User: The target is a nucleotidyltransferase family protein from Hymenobacter.

Target sequence: MSPEHEQLYRRTLHALVEAGLEFCVIGSLALRWQCPTLAHWPAHDCDLLVPFDVAQLNRLVQLLQATGWELTLWQKPVPVPLTEAQLRGKYYLRARWQGAILDLSYENAFMRWEEFAPERHWQAGLPLASVPHLLYQCIRRNTPADREILRLCQAAGEASS

Starting binder: SLLEAIAEVAEAIFQYEKAVDTNGLDEELLDKFIDRGESIIDEADKLYESVEASGSGEMDEEQEEEAERIEEKAEALIRDIKRALQ

This is the structural model for those sequences.
């Protein structure tokens, strides 16, 4: 991840916090920021978990568009305003800016907002999903990248080099 | 269940779209996966509308069979996406 993209993500996330919008950072970026053994993990995207609240999703879209992000819903320009019917079943919105990717997961059946939100870890003013919640998702998905993350979290502490 | 399968389709499309963006995978194939995903969502929406119109909130036998057929389409799409990712 380029320093420019990491700075862009952090500025954007701070703007969301200042606007009173509810989210938590998930995925490899949240792990990278919380786990020293993953400090150099090649996280390219910023992934957010957000509640399925149509009014809040519309506020998120408006703020991101106003700051320069291009938003899509399954590769098509996001409708403004969004309705529940348009959102249901598609599970995420994607925001793009000059190669940076910010995803808003609003309907993930495997990561429930009500479960994740109370356990958020606030770091440098940003709400991160808890490490146990994040690692369980790696176990559940079990992709090659997920297995490598789990290996690094378990074994890299022993090697420390 | 049908709702779990739809959730998994959306996650698979998310992962394939990310791979197109980062690894240069086939964007034309992504469009086809999205078309299939939208068709599955449309069929599920129509099914749930018919369940709501019946007034009971429960599926009858014909509706359950339709739910299984839609779920099979979702599972096939998921398998095709996962194969394309490998």
């Amino acid at each position: 991840m380029s320093p420019e993209h990491e700075q862009l993500y952090r500025r954007t996330l701070h703007a969301l916090v200042e606007a009173g919008l509810e989210f938590c950072v998930i995925g490899s970026l949240a792990l990278r920021w919380q786990c020293p053994t993953l400090a150099h993990w090649p996280a390219h995207d910023c992934d957010l978990l957000v509640p399925f609240d149509v009014a809040q999703l519309n506020r998120l879209v408006q703020l991101l568009q106003a700051t320069g992000w291009e938003l899509t819903l399954w590769q098509k320009p996001v409708p403004v305003p969004l309705t529940e019917a348009q959102l249901r079943g598609k599970y995420y919105l994607r925001a793009r800016w000059q190669g940076a990717i910010l995803d808003l997961s609003y309907e993930n059946a495997f990561m429930r907002w009500e479960e994740f939100a109370p356990e958020r870890h606030w770091q440098a003013g940003l709400p991160l999903a808890s490490v146990p919640h994040l690692l369980y998702q790696c176990i559940r998905r079990n992709t090659p990248a997920d297995r490598e993350i789990l290996r690094l979290c378990q074994a890299a502490g022993e090697a420390s080099s | 269940s049908l709702l779990e399968a739809i959730a998994e389709v959306a996650e698979a499309i998310f992962q394939y779209e990310k791979a197109v963006d980062t690894n240069g995978l086939d964007e034309e194939l992504l469009d086809k996966f999205i078309d299939r995903g939208e068709s599955i969502i449309d069929e599920a929406d129509k099914l749930y509308e018919s369940v709501e119109a019946s007034g009971s909130g429960e599926m009858d036998e014909e509706q359950e069979e339709e739910a299984e057929r839609i779920e099979e389409k979702a599972e096939a799409l998921i398998r095709d996406i996962k194969r394309a990712l490998q």

Reply: All the structures and binding outcomes discussed here come from computation, not measurement.

User: What do I41V and D45N do in the binder's second helix?

Reply: The mutant ranks better and becomes the working design. V41 keeps isoleucine's contacts with target W74 and G89 but not K90. Binder D45 had no stable partner, whereas N45 lies against target R88 and hydrogen-bonds to its backbone, as an amide can. Binder E49 also gains a salt bridge to R88. Either replacement could be responsible.

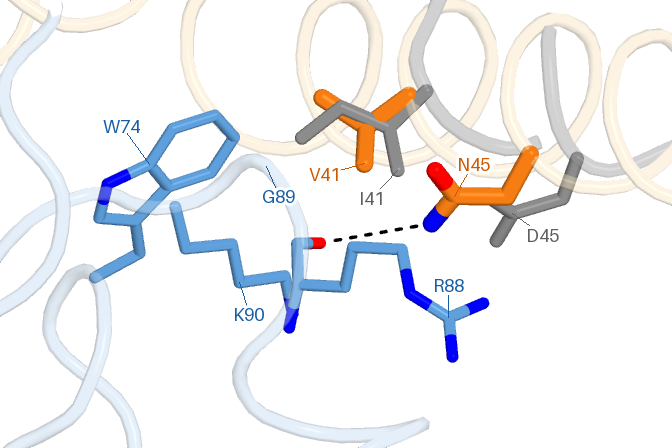
I41V and D45N beside target W74, R88, G89 and K90, with old side chains gray, new ones orange and target residues blue. These views use one predicted model apiece and draw its polar contacts as dashes; a bond that most other predictions lack is treated as absent in the text.

User: And L30Y, in the same helix?

Reply: It is predicted to weaken binding greatly, so L30 stays. Tyrosine keeps leucine's contact with target Q75 and adds a hydrogen bond to it, but binder E49 loses its bridge to target R88. The larger ring may shift how the helix sits, though the contacts hardly explain so large a drop.

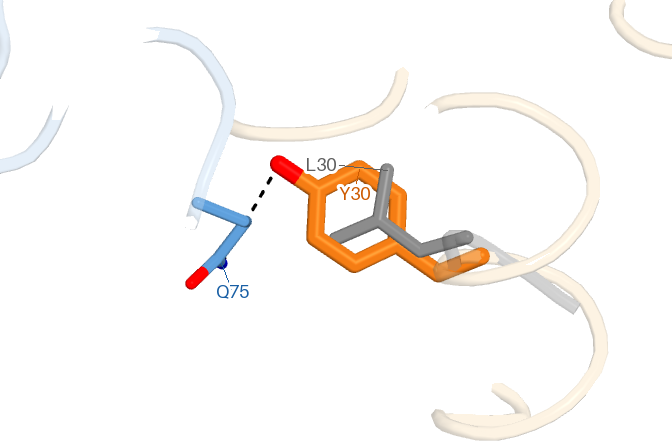
L30Y beside target Q75.

User: What about I6V, F14N and N23Q in the first helix?

Reply: By the model, this mutant is more likely to bind, and all three carry forward. F14 lay against target Y92 and D103; N14 still meets Y92 and hydrogen-bonds to D103, plausibly suiting that acid better than a nonpolar ring. Position 6 goes from grazing target G89 and Y91 to grazing only G89, and position 23 has no stable contact either way. Binder E8 now meets target F110 and binder E11 pairs with target R140, although binder K18 sits near the like charge of target R94. The credit cannot be divided.

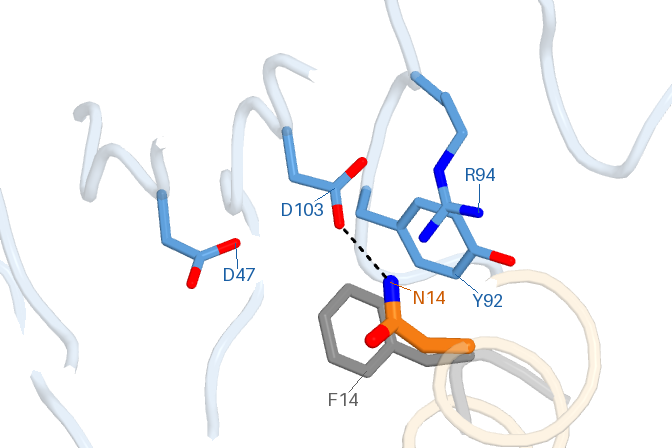
F14N among target D47, Y92, R94 and D103.

User: How do A7V, I13K and E17Q fare together in that helix?

Reply: They rank far worse and are dropped. The model cannot place the mutant reliably, so its contacts are unknown. Previously A7 touched target F110 and I13 touched target W74, while E17 lay against target Q75 and R94, hydrogen-bonded to Y92 and formed a salt bridge with R96. Adding a positive charge and removing a negative one near those arginines may hurt, but no replacement is isolated.

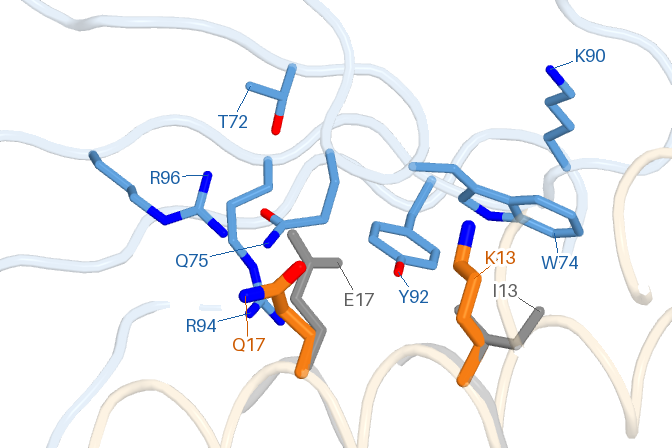
E17Q and I13K, laid onto the earlier design's pose, near target W74, Q75, Y92, R94 and R96.

User: What happens with E11T and D21G, also in the first helix?

Reply: Predicted binding is much weaker, and neither is kept. E11 formed a salt bridge with target R140, while D21 bridged to target R94 and R96 and touched I101. Neither T11 nor G21 holds a partner. Losing acids that face arginines probably matters, and glycine may also loosen the helix.

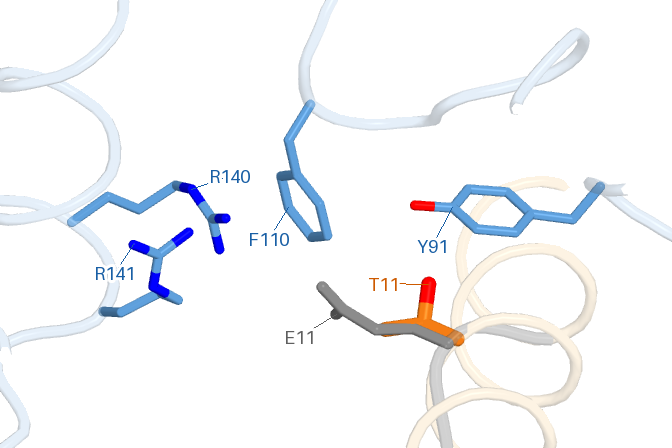
E11T near target Y91, F110, R140 and R141.

User: Suppose A10L in the first helix is paired with E27S in the second?

Reply: That mutant is far less likely to bind, by the model, and is set aside. A10 rested on target Y91, and leucine reaches W74 too. S27 loses glutamate's faint contact with target Q75. Binder E17 gains a hydrogen bond to Q75, but binder I34, E38 and N45 lose, respectively, packing on target Q75, a bridge to K76 and packing on R88. Leucine may be wedging the second helix away.

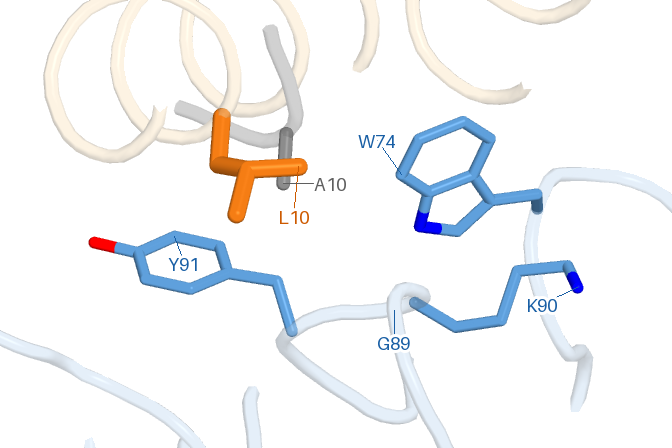
A10L beside target W74, G89, K90 and Y91.

User: And E27S with V41Q?

Reply: This pair ranks worse, leaving the working design unchanged. S27 again loses the light touch on target Q75. Q41 retains valine's contacts with target W74 and G89, reaches Y91 and hydrogen-bonds to the G89 backbone, while binder V6 also meets Y91. These gains don't explain the decline, though burying a polar amide beside tryptophan could carry a cost.

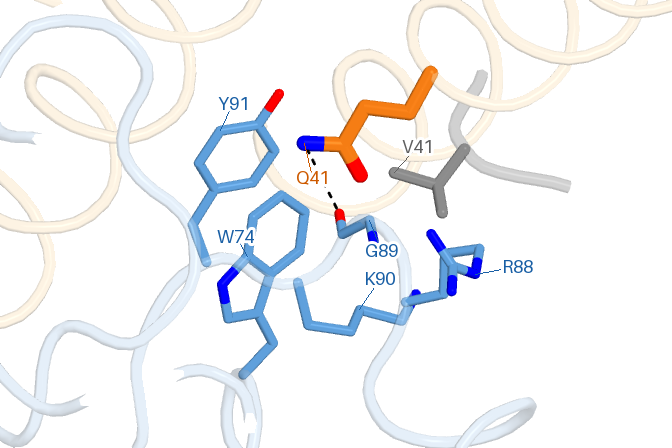
V41Q among target W74, R88, G89, K90 and Y91.

User: What does A10R do alone?

Reply: It is predicted to weaken binding sharply and is discarded. Alanine fitted against target Y91, but with arginine no dependable pose emerges. A long, charged side chain probably cannot be accommodated where a methyl group sat, close to target K90.

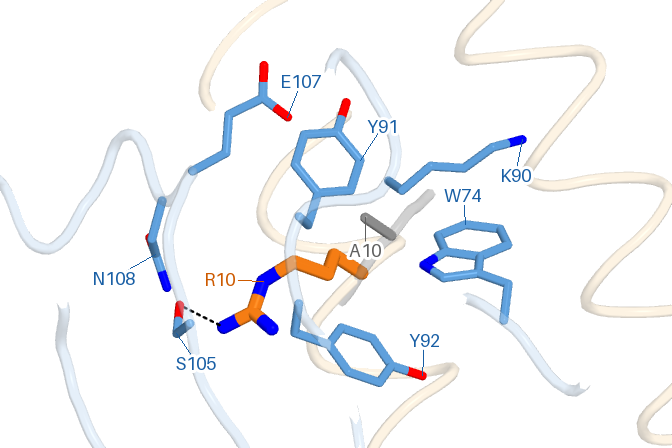
A10R near target W74, K90, Y91, Y92 and E107.

User: How about A10L with I13V?

Reply: The mutant ranks far worse, so A10 and I13 remain. L10 again adds target W74 to its Y91 contact, while V13 only brushes W74 and Y92, where isoleucine sat firmly on W74. Binder V6 gains target Y91 and binder E17 bonds to target Q75, but binder E38 loses its target K76 bridge and K90 packing, and binder N45 its packing on target R88. Similar losses in both leucine mutants suggest crowding at position 10.

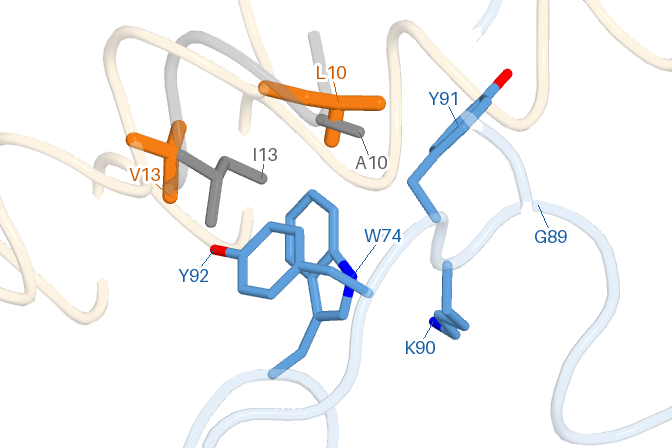
A10L and I13V beside target W74, G89, K90, Y91 and Y92.

User: What comes of E27D, E38S and N45H in the second helix?

Reply: The model makes binding less likely, and none is retained. E38 lay against target W74 and K90 and formed salt bridges with K76 and K90; the short, neutral serine only skims W74 and K90. H45 still touches target R88 but lacks the backbone hydrogen bond, and D27 loses the faint target Q75 contact. The missing bridges are a plausible cause, though not an isolated one.

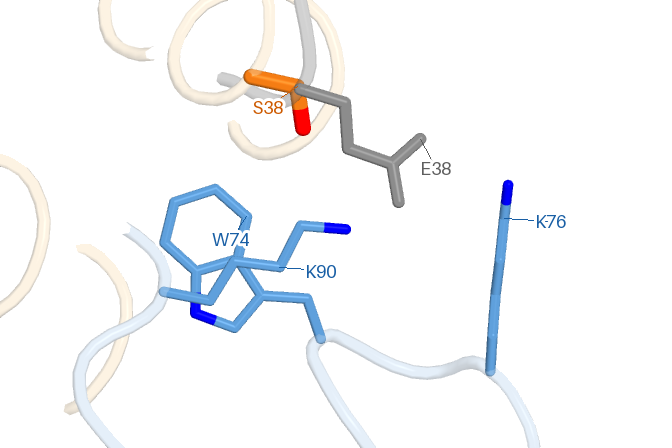
E38S beside target W74, K76 and K90.

User: And E17I?

Reply: A large loss of binding is predicted, so E17 stays. Isoleucine keeps only the target Q75 contact, giving up R94, the hydrogen bond to Y92 and the bridge to R96. Binder N14 gains a hydrogen bond to target R94, while binder K18 stops packing on it. This polar, positive patch appears to need a carboxylate.

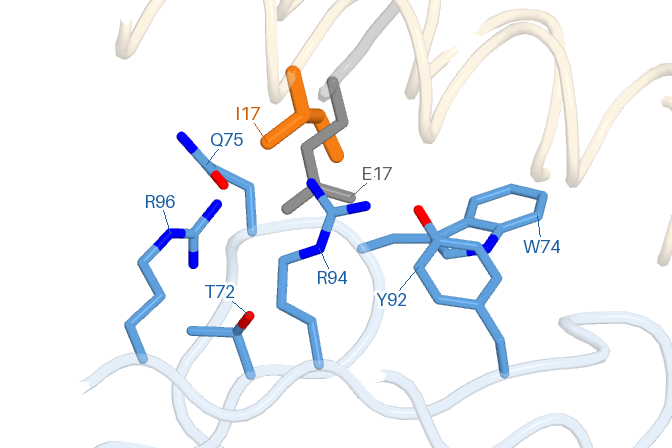
E17I near target Q75, Y92, R94 and R96.

User: How does A10S compare?

Reply: It ranks worse and is not adopted. Serine keeps alanine's contact with target Y91 and adds a hydrogen bond to the target K90 backbone. That may not repay the cost of burying a hydroxyl, and serine is also less favorable in a helix.

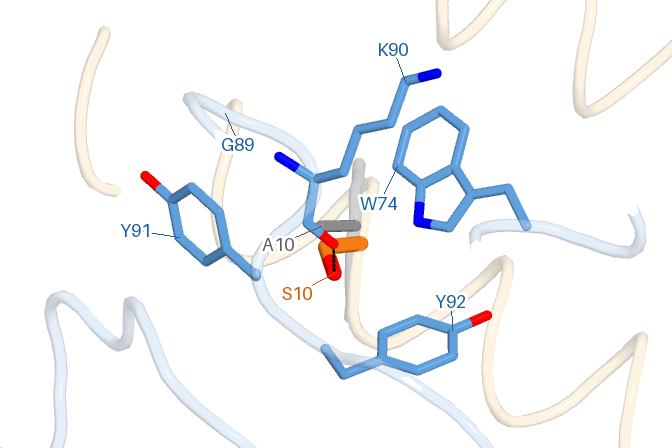
A10S beside target W74, G89, K90, Y91 and Y92.

User: What about E49D in the second helix?

Reply: This replacement is predicted to strengthen binding and joins the working design. E49's earlier bridge to target R88 is not stable in the design it is compared with, whereas D49 makes that bridge. The shorter side chain may hold the same charge in a better position.

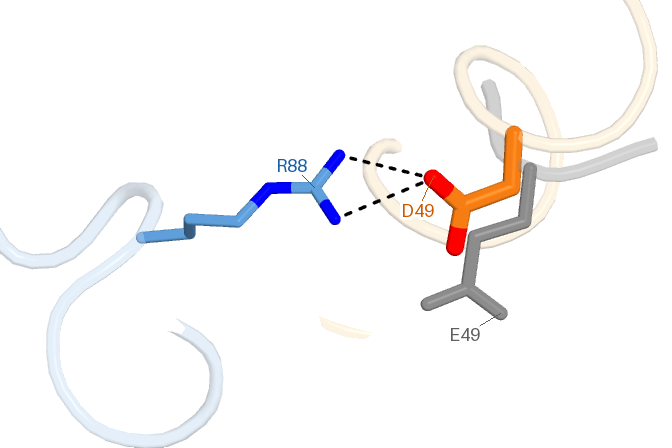
E49D beside target R88.

User: With D49 in place, what does A10S do?

Reply: It ranks far worse, and alanine stays. S10 touches target Y91, as A10 does, this time without the backbone hydrogen bond. An unsatisfied hydroxyl could be costly, but the contacts say little about the size of the drop.

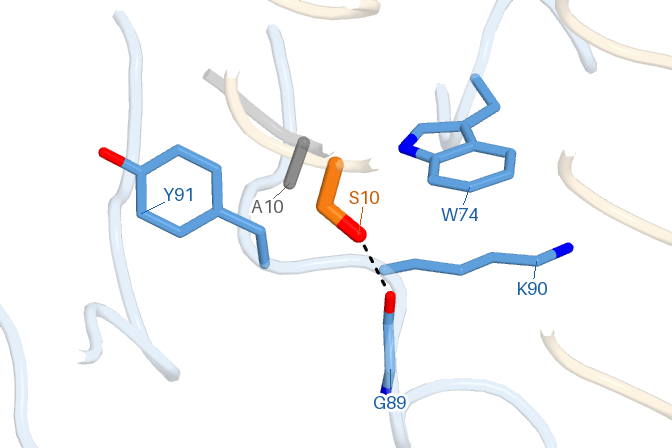
A10S near target W74, G89, K90 and Y91.

User: And N14S?

Reply: By the model, the mutant is much less likely to bind, so N14 is retained. Serine still touches target Y92 but trades the hydrogen bond to D103 for hydrogen bonds with R94, and binder E11 gains contact with target Y91. Asparagine's reach to D103 seems to be worth more than these additions.

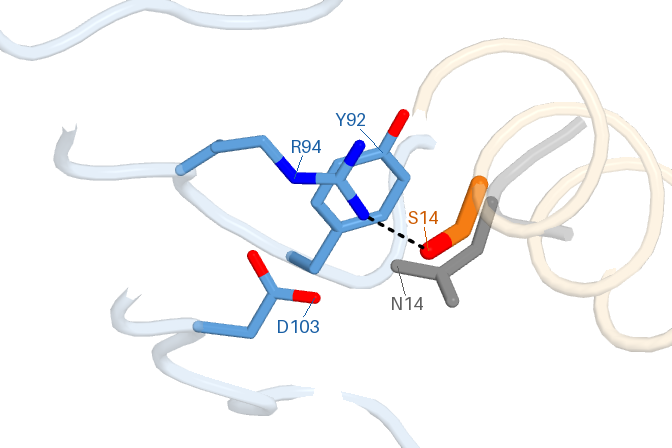
N14S among target Y92, R94 and D103.

User: What is the effect of A7L?

Reply: It greatly weakens predicted binding and is left out. A7 sits against target Y91 and F110; leucine leaves both for G89, E107 and A109. Binder A10 gains target K90 and binder E11 gains target Y91, while binder K18 loses its packing on target D45 and R94. Leucine may be too long for the space, displacing the first helix.

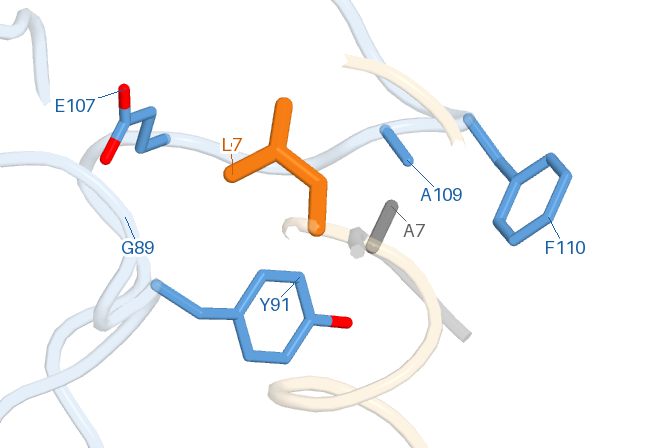
A7L among target G89, Y91, E107, A109 and F110.

User: How does E17K fare?

Reply: It ranks far worse, so glutamate remains. E17 lies against target Q75 and R94, hydrogen-bonds to Y92 and pairs with R96, but the model finds no reliable placement for the lysine mutant. A positive charge facing those arginines is probably repelled.

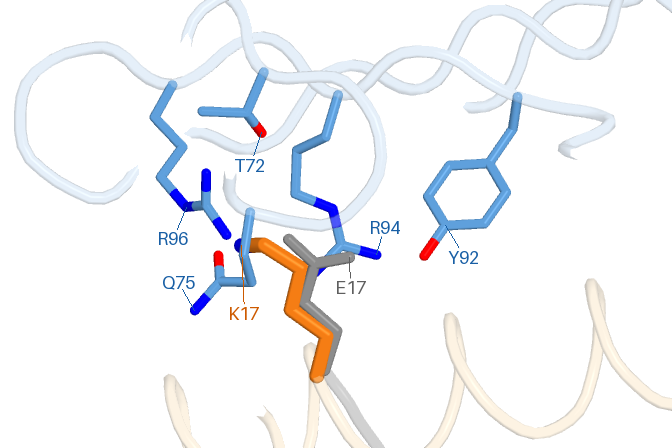
E17K, laid onto the earlier design's pose, near target T72, Q75, Y92, R94 and R96.

User: And A7V by itself?

Reply: It ranks better and enters the working design. Valine keeps alanine's contacts with target Y91 and F110 and adds N108, apparently filling space that leucine overshoots. This suggests that I13K, E17Q or both drove the poor result of the earlier mutant containing A7V.

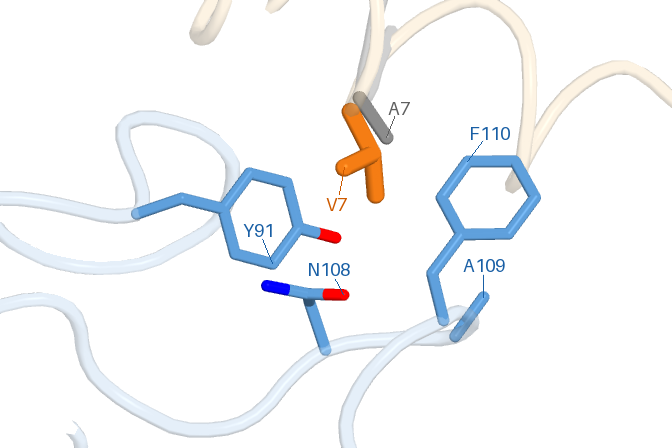
A7V beside target Y91, N108, A109 and F110.

User: Which design is best overall?

Reply: The one carrying I6V, A7V, F14N, N23Q, I41V, D45N and E49D. It ranks far better than the starting binder, and the model is confident of its interface.

Final binder: SLLEAVVEVAEAINQYEKAVDTQGLDEELLDKFIDRGESIVDEANKLYDSVEASGSGEMDEEQEEEAERIEEKAEALIRDIKRALQ

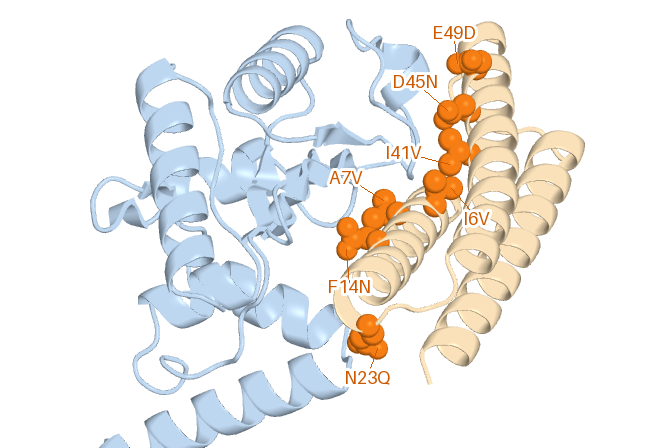
The whole final complex, with the target pale blue, the binder pale orange and the side chains that differ from the start as orange spheres.

User: What does this target want from a binder?

Reply: The predictions favor acids facing its positive residues: binder E17 and D21 at target R94 and R96, E11 at R140, E38 at K76 and K90, and D49 at R88. The evidence is most direct for positions 17 and 49, since the others changed only in combination. Asparagine suits position 14, reaching target D103, and probably position 45, at the target R88 backbone.

Around the target's aromatic residues, the model prefers closely fitting nonpolar side chains: binder V7 against target Y91 and F110, A10 against Y91, and I13, I34 and V41 against W74. It disfavors leucine at 7, larger or polar residues at 10, a nonpolar or positive residue at 17, serine at 14 and tyrosine at 30. An added hydrogen bond alone does not ensure stronger predicted binding; size and charge appear to count for more.